# Fitting a nanobody to a nuclear transport factor 2 family protein

This site poses a problem of mixed chemistry. Nonpolar side chains on the target's strands lie near a tryptophan, arginines and a loop rich in acidic residues. A binder has to cover the greasy surface while finding partners for any charged groups it takes out of water.

The target is a nuclear transport factor 2 family protein from Actinomycetes, possibly a single domain of it, and the binder is a 114-residue nanobody. The structures and outcomes here all come from computation, and none from measurement.

Target sequence: MYDELELKAVALEYTRCINAGDLDGLLALFAENVRFEDPVGSRPIHGKAAVRERLADAVRGRVHETPGQIVAAHDGRHIAIPVTILIDDPEDPGGRRMKINIVSVCRFDRTRRIDDVRAFWGRTDVSFVETSTPEPAKETS

Starting nanobody: QVQLVESGGGLVQAGGSLRLSCAASGSIRNILEMGWYRQAPGKQRELVAAILVLDFETYADSVKGRFTLSRDNAKNTVYLQMNSLKPEDTAVYYCNVQIENDYWGQGTQVTVSS

Modelled complex:
């Protein structure tokens, strides 16, 4: 079991790495046998190679993650991370970007490596944002 | 703005297969989700299979392993391959595309006889 602050520090390092596009730093945080379900309800991917591909796609999409308040479970093994991501829509390059509100639950193995990720988000948690000017207000109802 | 043309429904014996198609046209940008819903008589419409943003696929538990969703981006077409059909799959199947608003097809009947 690891101290709760140590587990939270791993989440902050993940955030630093993904925002910097540091794939090697990211993969160092995962167990070899990691299970990665993102979003929950989709087909999980398994192993570092598959996770590297997923995270490389996110980096190509210019992902930016902004974490909220990270919480740690009393069991010394789980954290929950509210995060907002901003990422390109691959179907609309150069257009509006996607903003996604996510809560991720991460589990750690006995070597302080992430061995399970469950990212909770769905269609109601996605919005498309403009790059410079808010969309003009529609008539109030 | 967005028109959906569904095809591929019909009558099939249990254990058989059907392939549904939904071709989307019009102002197609920033797709949040596209896929298939179904509604049996006296029941609420339920999700069957969908592709969420970033190509994440989801399936209803009742169809996992039997139904496969696929997409042809060049044709703006989504397909539902339905294998090992059961009588409980009998429903009207609706294509759905969600951008800021939901867009729905007219529905295609799928009937599975025992």
């Amino acid at each position: 079991m690891y101290d709760e602050l140590e587990l939270k520090a791993v989440a902050l390092e993940y955030t630093r790495c993904i925002n910097a596009g540091d794939l090697d730093g990211l993969l160092a945080l995962f167990a070899e046998n990691v299970r990665f379900e993102d979003p929950v309800g989709s087909r999980p991917i398994h192993g570092k190679a598959a996770v590297r591909e997923r995270l490389a796609d996110a980096v190509r999409g210019r992902v930016h993650e902004t974490p909220g308040q990270i919480v740690a479970a009393h069991d010394g093994r789980h954290i929950a991370i509210p995060v907002t991501i901003l990422i390109d829509d691959p179907e609309d390059p150069g257009g509006r970007r996607m903003k996604i509100n996510i809560v991720s639950v991460c589990r750690f193995d006995r070597t302080r490596r992430i061995d399970d990720v469950r990212a909770f988000w769905g269609r109601t948690d996605v919005s498309f944002v403009e790059t410079s000017t808010p969309e003009p207000a529609k008539e109030t109802s | 703005q967005v028109q959906l043309v569904e095809s591929g429904g019909g009558l099939v014996q249990a254990g058989g297969s059907l392939r549904l198609s939904c071709a989307a046209s019009g102002s197609i940008r920033n797709i949040l989700e596209m896929g298939w819903y179904r509604q049996a008589p006296g029941k609420q419409r339920e999700l069957v299979a969908a592709i969420l943003v970033l190509d994440f696929e989801t399936y209803a538990d009742s169809v996992k392993g039997r139904f496969t969703l696929s997409r042809d981006n060049a044709k703006n077409t989504v397909y539902l391959q339905m294998n090992s059909l059961k009588p409980e799959d009998t429903a009207v199947y609706y294509c759905n595309v969600q951008i800021e608003n939901d867009y729905w097809g007219q529905g295609t009947q799928v009937t599975v006889s025992s």

Numbering runs sequentially along each chain and follows no antibody scheme. At the start, the nanobody's CDR1 loop meets the target's D89, D92, R96, R123, V126 and F128. CDR2 lies against target residues including P39, P90, M98 and W121, while CDR3 reaches the target's R96 and R123. Every edit is to the nanobody, and each mutant is built on the current lead, the best design so far.

## 1. L32F

Versus the starting design, L32F is predicted to bind worse. The CDR1 leucine rests against V126 on a target strand, whereas the phenylalanine mutant cannot be placed reliably on the target. Both side chains are hydrophobic, so the likely trouble is the size and rigidity of the ring.

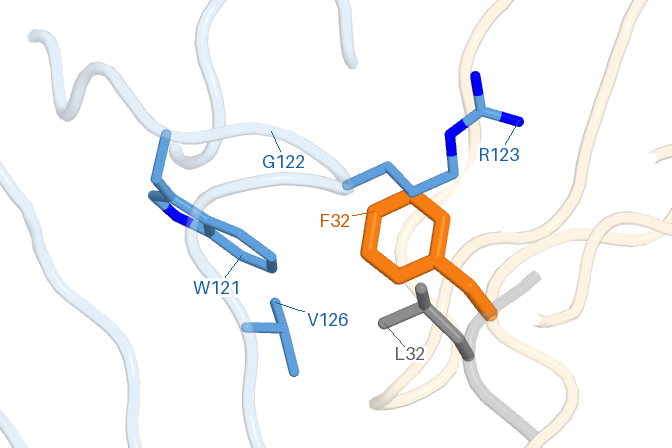
L32F near the target's W121, R123 and V126, with the old side chain gray, the new one orange and target residues blue. In every panel, a dashed line is a polar contact in that particular model; the text goes by what most predictions agree on, which may be fewer bonds.

## 2. I31L and Q98L

The I31L/Q98L mutant's predicted binding parallels that of the current lead. Either side chain at CDR1 position 31 only grazes the target's D89 and F128. In CDR3, L98 still touches the target's R123 but loses the glutamine's hydrogen bond. The nanobody's Y37 gains a hydrogen bond to that arginine, perhaps compensating, while its R29 comes near the like-charged target R96. Neither edit is kept.

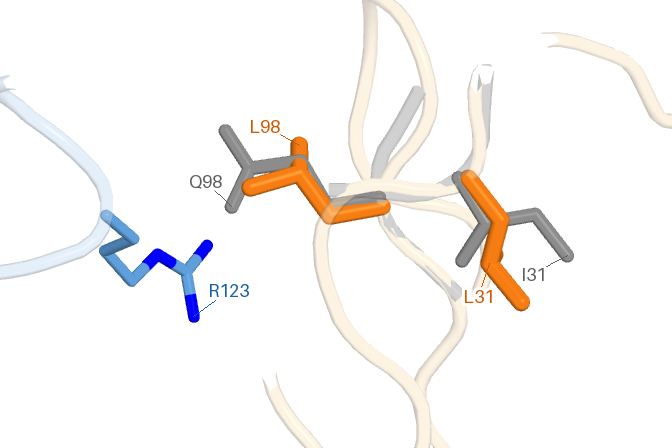
Q98L and I31L, shown with the target's R123.

## 3. V53D

Binding after V53D is predicted to be weaker. The CDR2 valine nestles among the target's M98, W121 and V126, and the mutant has no dependable docked structure. Aspartate would probably have to shed water here without gaining a charged partner.

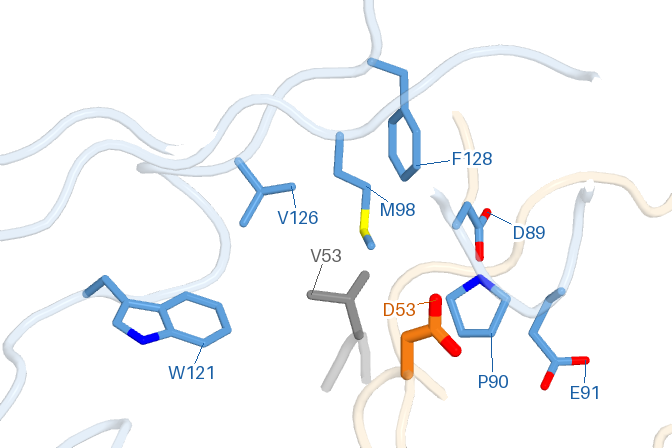
V53D laid onto the earlier design's pose, near the target's M98, W121, V126 and F128.

## 4. L32F and L54I

Against the current lead, L32F with L54I is expected to bind worse. The original leucines touch the target's V126 (from position 32) and P90 and M98 (from position 54), but the mutant's placement is uncertain. Since L32F is unfavorable alone, this says little about isoleucine at 54.

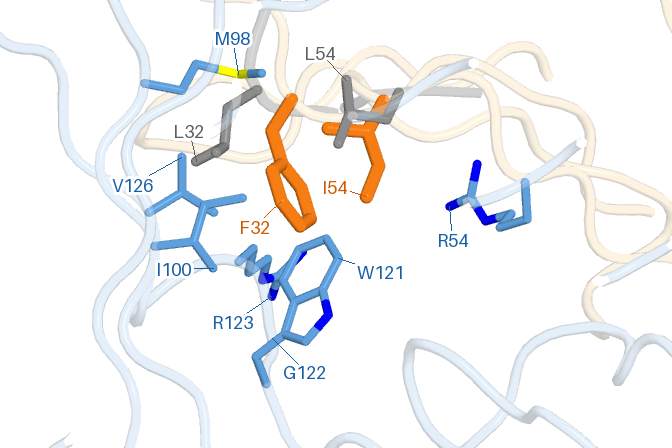
L32F and L54I, with the target's M98, I100, W121 and V126.

## 5. V53I and T58I

In the model, the V53I/T58I mutant underperforms the current lead. In CDR2, V53 sits against the target's M98, W121 and V126, and T58 just brushes the target's G41. No trustworthy complex emerges for the mutant. An extra carbon might crowd position 53, but either edit could be responsible.

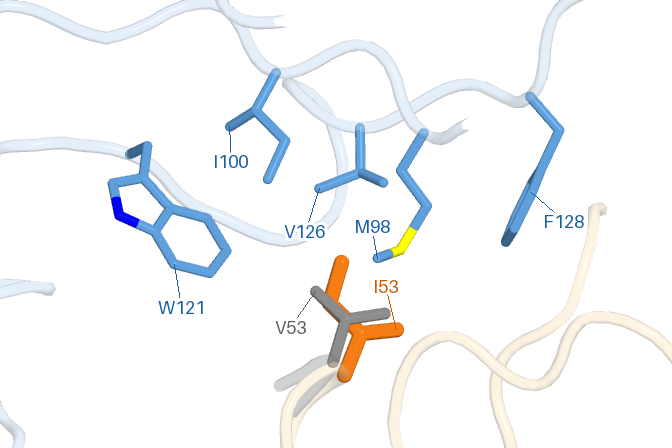
V53I among the target's M98, I100, W121, V126 and F128.

## 6. I31V

Predicted binding after I31V is about the same. The isoleucine skims the target's D89 and F128, and the valine skims only F128, while the nanobody's N30 gains contact with the target's R96. Position 31 appears peripheral, and the starting design remains the current lead.

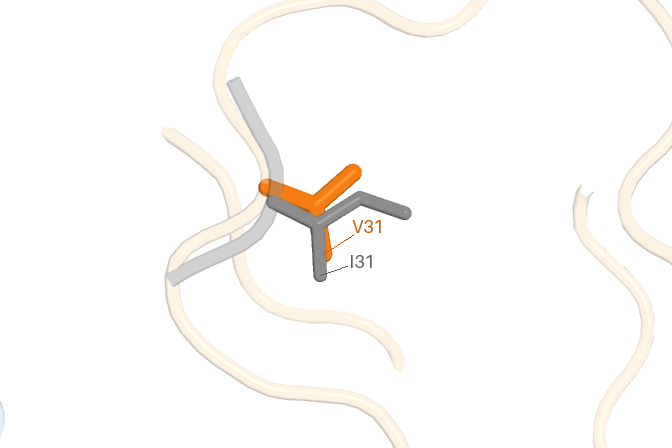
I31V, with no target residue close enough to be drawn.

## 7. L32E and V53W

Relative to the current lead, L32E with V53W is computed to bind worse. Both original side chains touch the target's V126, with V53 also meeting M98 and W121. The mutant finds no convincing position. A charge beside nonpolar surface and a bulky indole in place of valine are both plausible, inseparable causes.

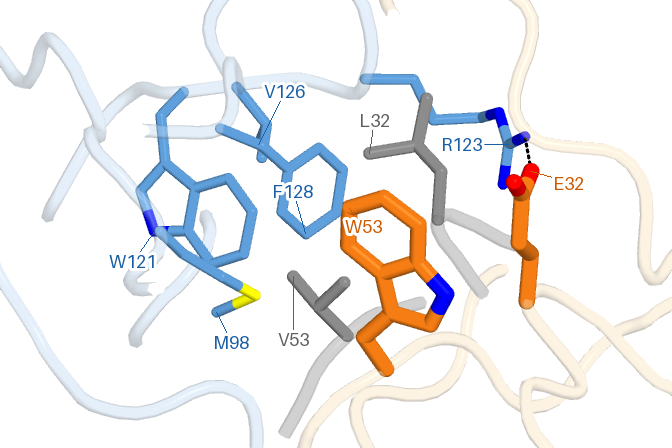
V53W and L32E near the target's M98, W121, R123 and V126.

## 8. L32I and F56I

The L32I/F56I mutant is predicted to outperform the current lead by a wide margin. Where L32 meets the target's V126, I32 also reaches R123 and F128. In CDR2, I56 keeps the phenylalanine's contacts with the target's P39 and W121 but gives up D38 and R54. The nanobody's Y37 and N96 gain hydrogen bonds to the target's R123.

Branching closer to the backbone may suit position 32, and a smaller residue at 56 may let the loops settle. The credit cannot be divided, and both edits enter the current lead.

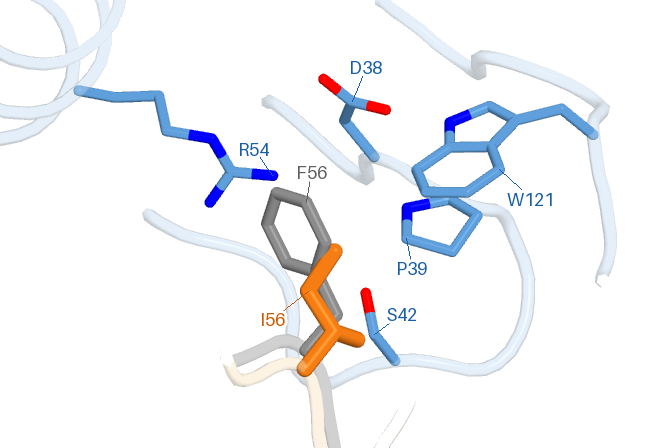
F56I beside the target's D38, P39, R54 and W121.

## 9. I32Y and L52R

Binding after I32Y and L52R is expected to be much weaker. In the current lead, I32 touches the target's R123, V126 and F128, and CDR2's L52 touches W121 and R123. The mutant cannot be docked with confidence. Tyrosine may be too large, as phenylalanine seems to be at 32, and the new arginine may repel the target's R123.

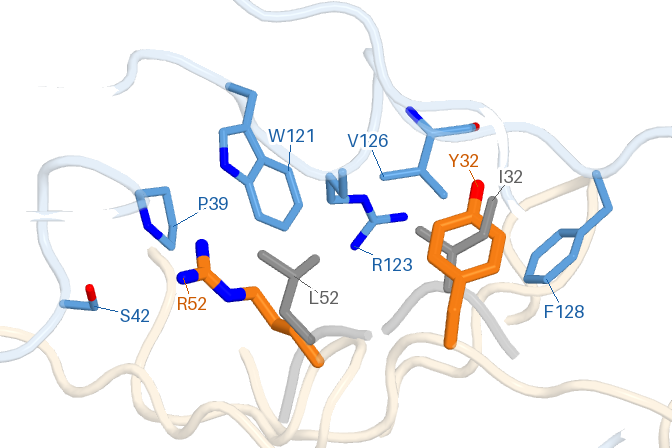
L52R and I32Y laid onto the earlier design's pose, near the target's W121, R123, V126 and F128.

## 10. T58M

Versus the current lead, T58M is predicted to bind better. Threonine scarcely reaches the target's G41, while methionine lies against both G41 and S42. Its long, flexible side chain plausibly spans the gap to this loop. The nanobody's E33 loses some close contact with the target's R123, but the edit is carried forward.

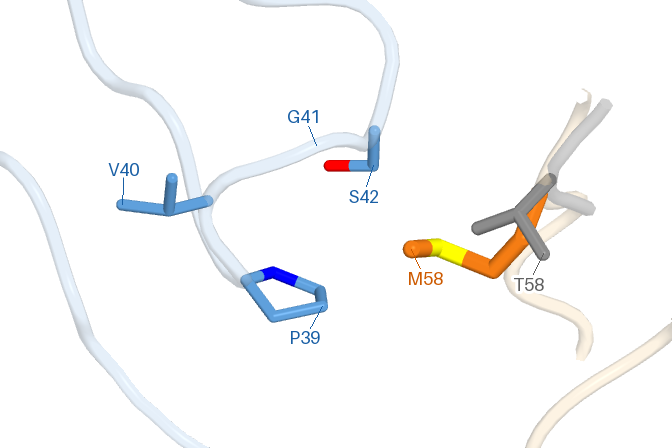
T58M beside the target's P39, V40, G41 and S42.

## 11. I31V and I56M

The I31V/I56M mutant's modelled binding is on a par with the current lead's. Position 31 still only grazes the target's F128. M56 keeps the isoleucine's contacts with the target's P39 and W121 and adds R54, so touching more of the target need not help. Neither edit is kept.

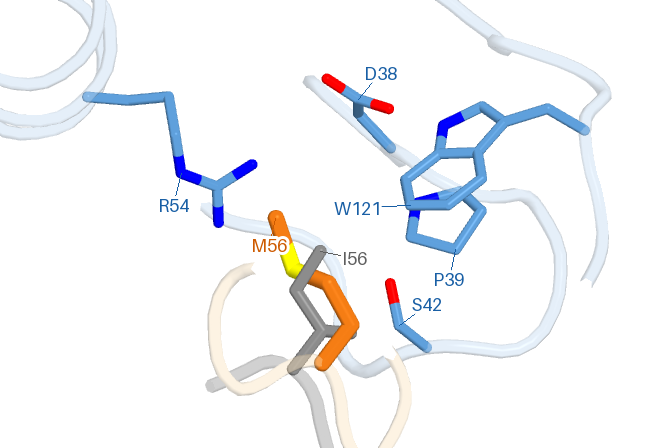
I56M with the target's D38, P39, R54 and W121.

## 12. N30M

Binding after N30M is computed to be far weaker. The CDR1 asparagine hydrogen-bonds to the target's D89, D92 and R96 and leans on F128. Methionine touches R96 and F128 but makes none of those bonds. An amide can both donate and accept hydrogen bonds, which probably suits this loop of mixed charge.

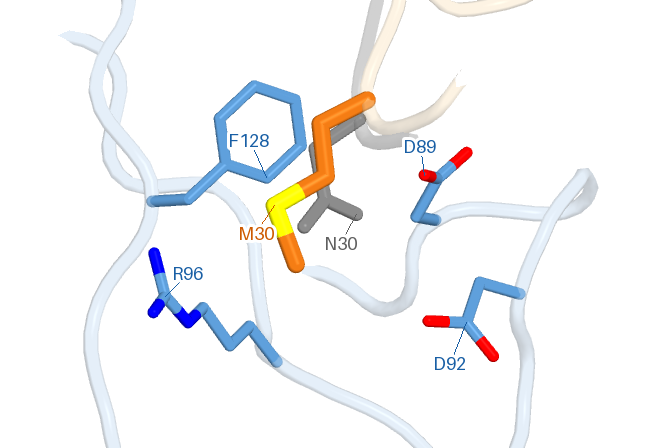
N30M among the target's D89, D92, R96 and F128.

## 13. L52F and D55M

Compared with the current lead, L52F with D55M is expected to bind better. F52 retains the leucine's contacts with the target's W121 and R123 and extends to P39, G122 and V126. Further along CDR2, D55 lies close to the like-charged target E91, whereas neutral M55 rests against it. The nanobody's E33 and L54 also regain close contact with the target's R123 and P90, respectively.

Fuller packing and relief of repulsion could each contribute, and both edits join the current lead.

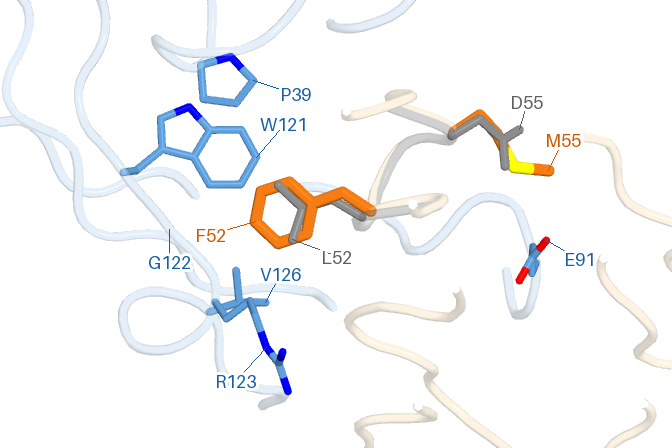
L52F and D55M with the target's P39, E91, W121, G122, R123 and V126.

## 14. I56Y

The I56Y mutant is predicted to underperform the current lead. Tyrosine keeps the contacts with the target's P39 and W121 and adds R54, as methionine does with no apparent penalty. The contacts do not explain the difference, though a rigid ring may be harder to accommodate.

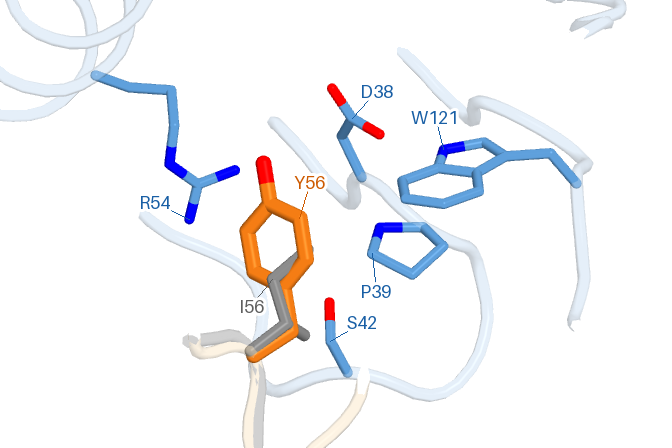
I56Y near the target's D38, P39, R54 and W121.

## 15. N30R

Modelled binding after N30R is weaker. Arginine touches the target's R96 and F128 but loses the hydrogen bonds to D89, D92 and R96, and it puts a positive charge beside R96. The nanobody's R29 also loses its contact and salt bridge with the target's D92. Polarity alone seems insufficient without asparagine's geometry.

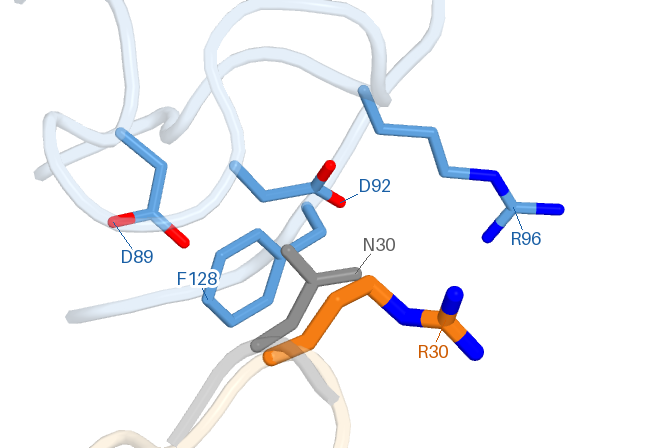
N30R with the target's D89, D92, R96 and F128.

## 16. I32F and I56W

Against the current lead, I32F with I56W is predicted to bind far worse. I32 contacts the target's R123, V126 and F128, and I56 contacts P39 and W121, but the mutant yields no reliable complex. Rings at each position have already fared poorly as single edits, so either or both may be too bulky.

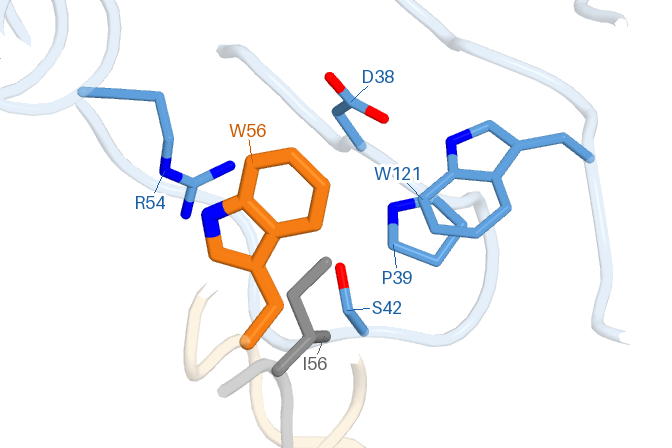
I56W beside the target's D38, P39, R54 and W121.

## 17. N30W

The N30W mutant's computed binding falls short of the current lead's. Tryptophan lies against the target's R96 and F128 without asparagine's hydrogen bonds. The nanobody's R29 and I32 also lose close contact with the target's D92 and F128, respectively. The missing hydrogen bonds, common to all the replacements at 30, are the likeliest cause.

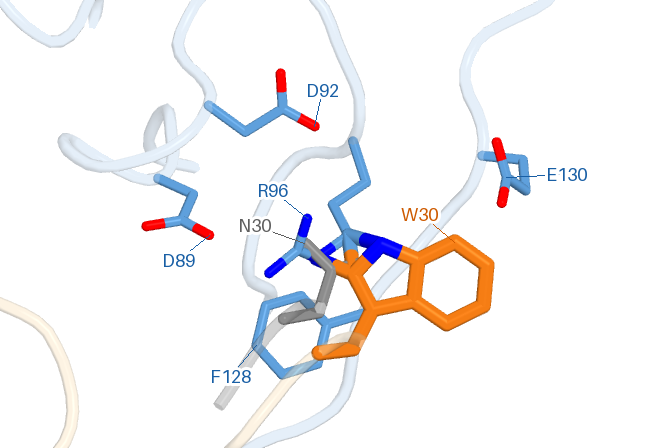
N30W near the target's D89, D92, R96, F128 and E130.

## 18. E33W

Binding after E33W is predicted to be weaker. The CDR1 glutamate both touches the target's R123 and forms a salt bridge with it, while tryptophan keeps only the contact. The nanobody's R29 also loses close contact with the target's D92. A ring apparently cannot stand in for the charge pair.

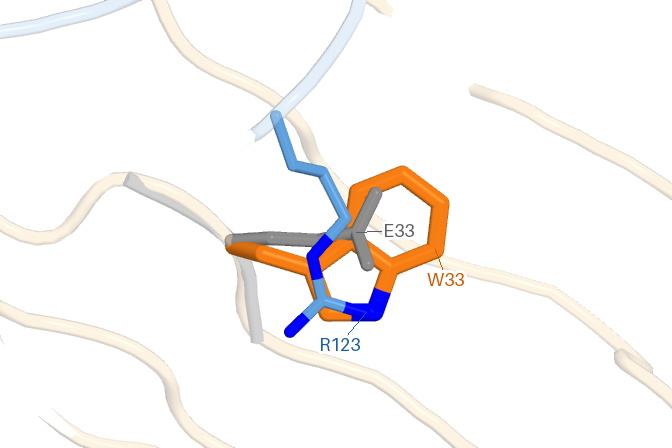
E33W beside the target's R123.

## The resulting design

The best design overall is mutant 13, which carries L32I, L52F, D55M, F56I and T58M. It is predicted to bind far better than the starting nanobody, with a confidently modelled interface.

Final nanobody: QVQLVESGGGLVQAGGSLRLSCAASGSIRNIIEMGWYRQAPGKQRELVAAIFVLMIEMYADSVKGRFTLSRDNAKNTVYLQMNSLKPEDTAVYYCNVQIENDYWGQGTQVTVSS

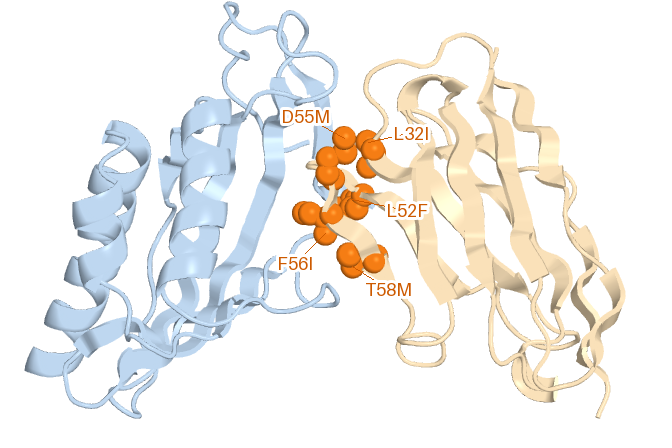
The whole final complex, with the target pale blue, the nanobody pale orange and side chains that differ from the start as orange spheres.

## What this target wants from a binder

The predictions favor a closely fitted hydrophobic center. The nanobody's I32, F52, V53 and L54 together cover the target's M98, W121, V126, F128 and nearby surface. Compact aliphatic residues suit positions 32, 53 and 56, a ring fits at 52, and methionine at 58 reaches the target's G41 and S42. The preferences for I32, F52, M55 and I56 rest partly or wholly on paired edits.

Around that center, the models favor specific polar partners. The nanobody's N30 bonds to the target's D89, D92 and R96, with R29 pairing with D92. The target's R123 forms salt bridges with the nanobody's E33 and D102 and hydrogen bonds with its Y37, N96 and Q98. The target's E91 has a neutral neighbor in M55 and an opposite charge in framework residue R71.

The predictions argue against rings at 32 or 56, an acid at 53, and giving up the hydrogen bonds at 30 or the salt bridge at 33. Position 31 appears to tolerate conservative changes without gaining from them.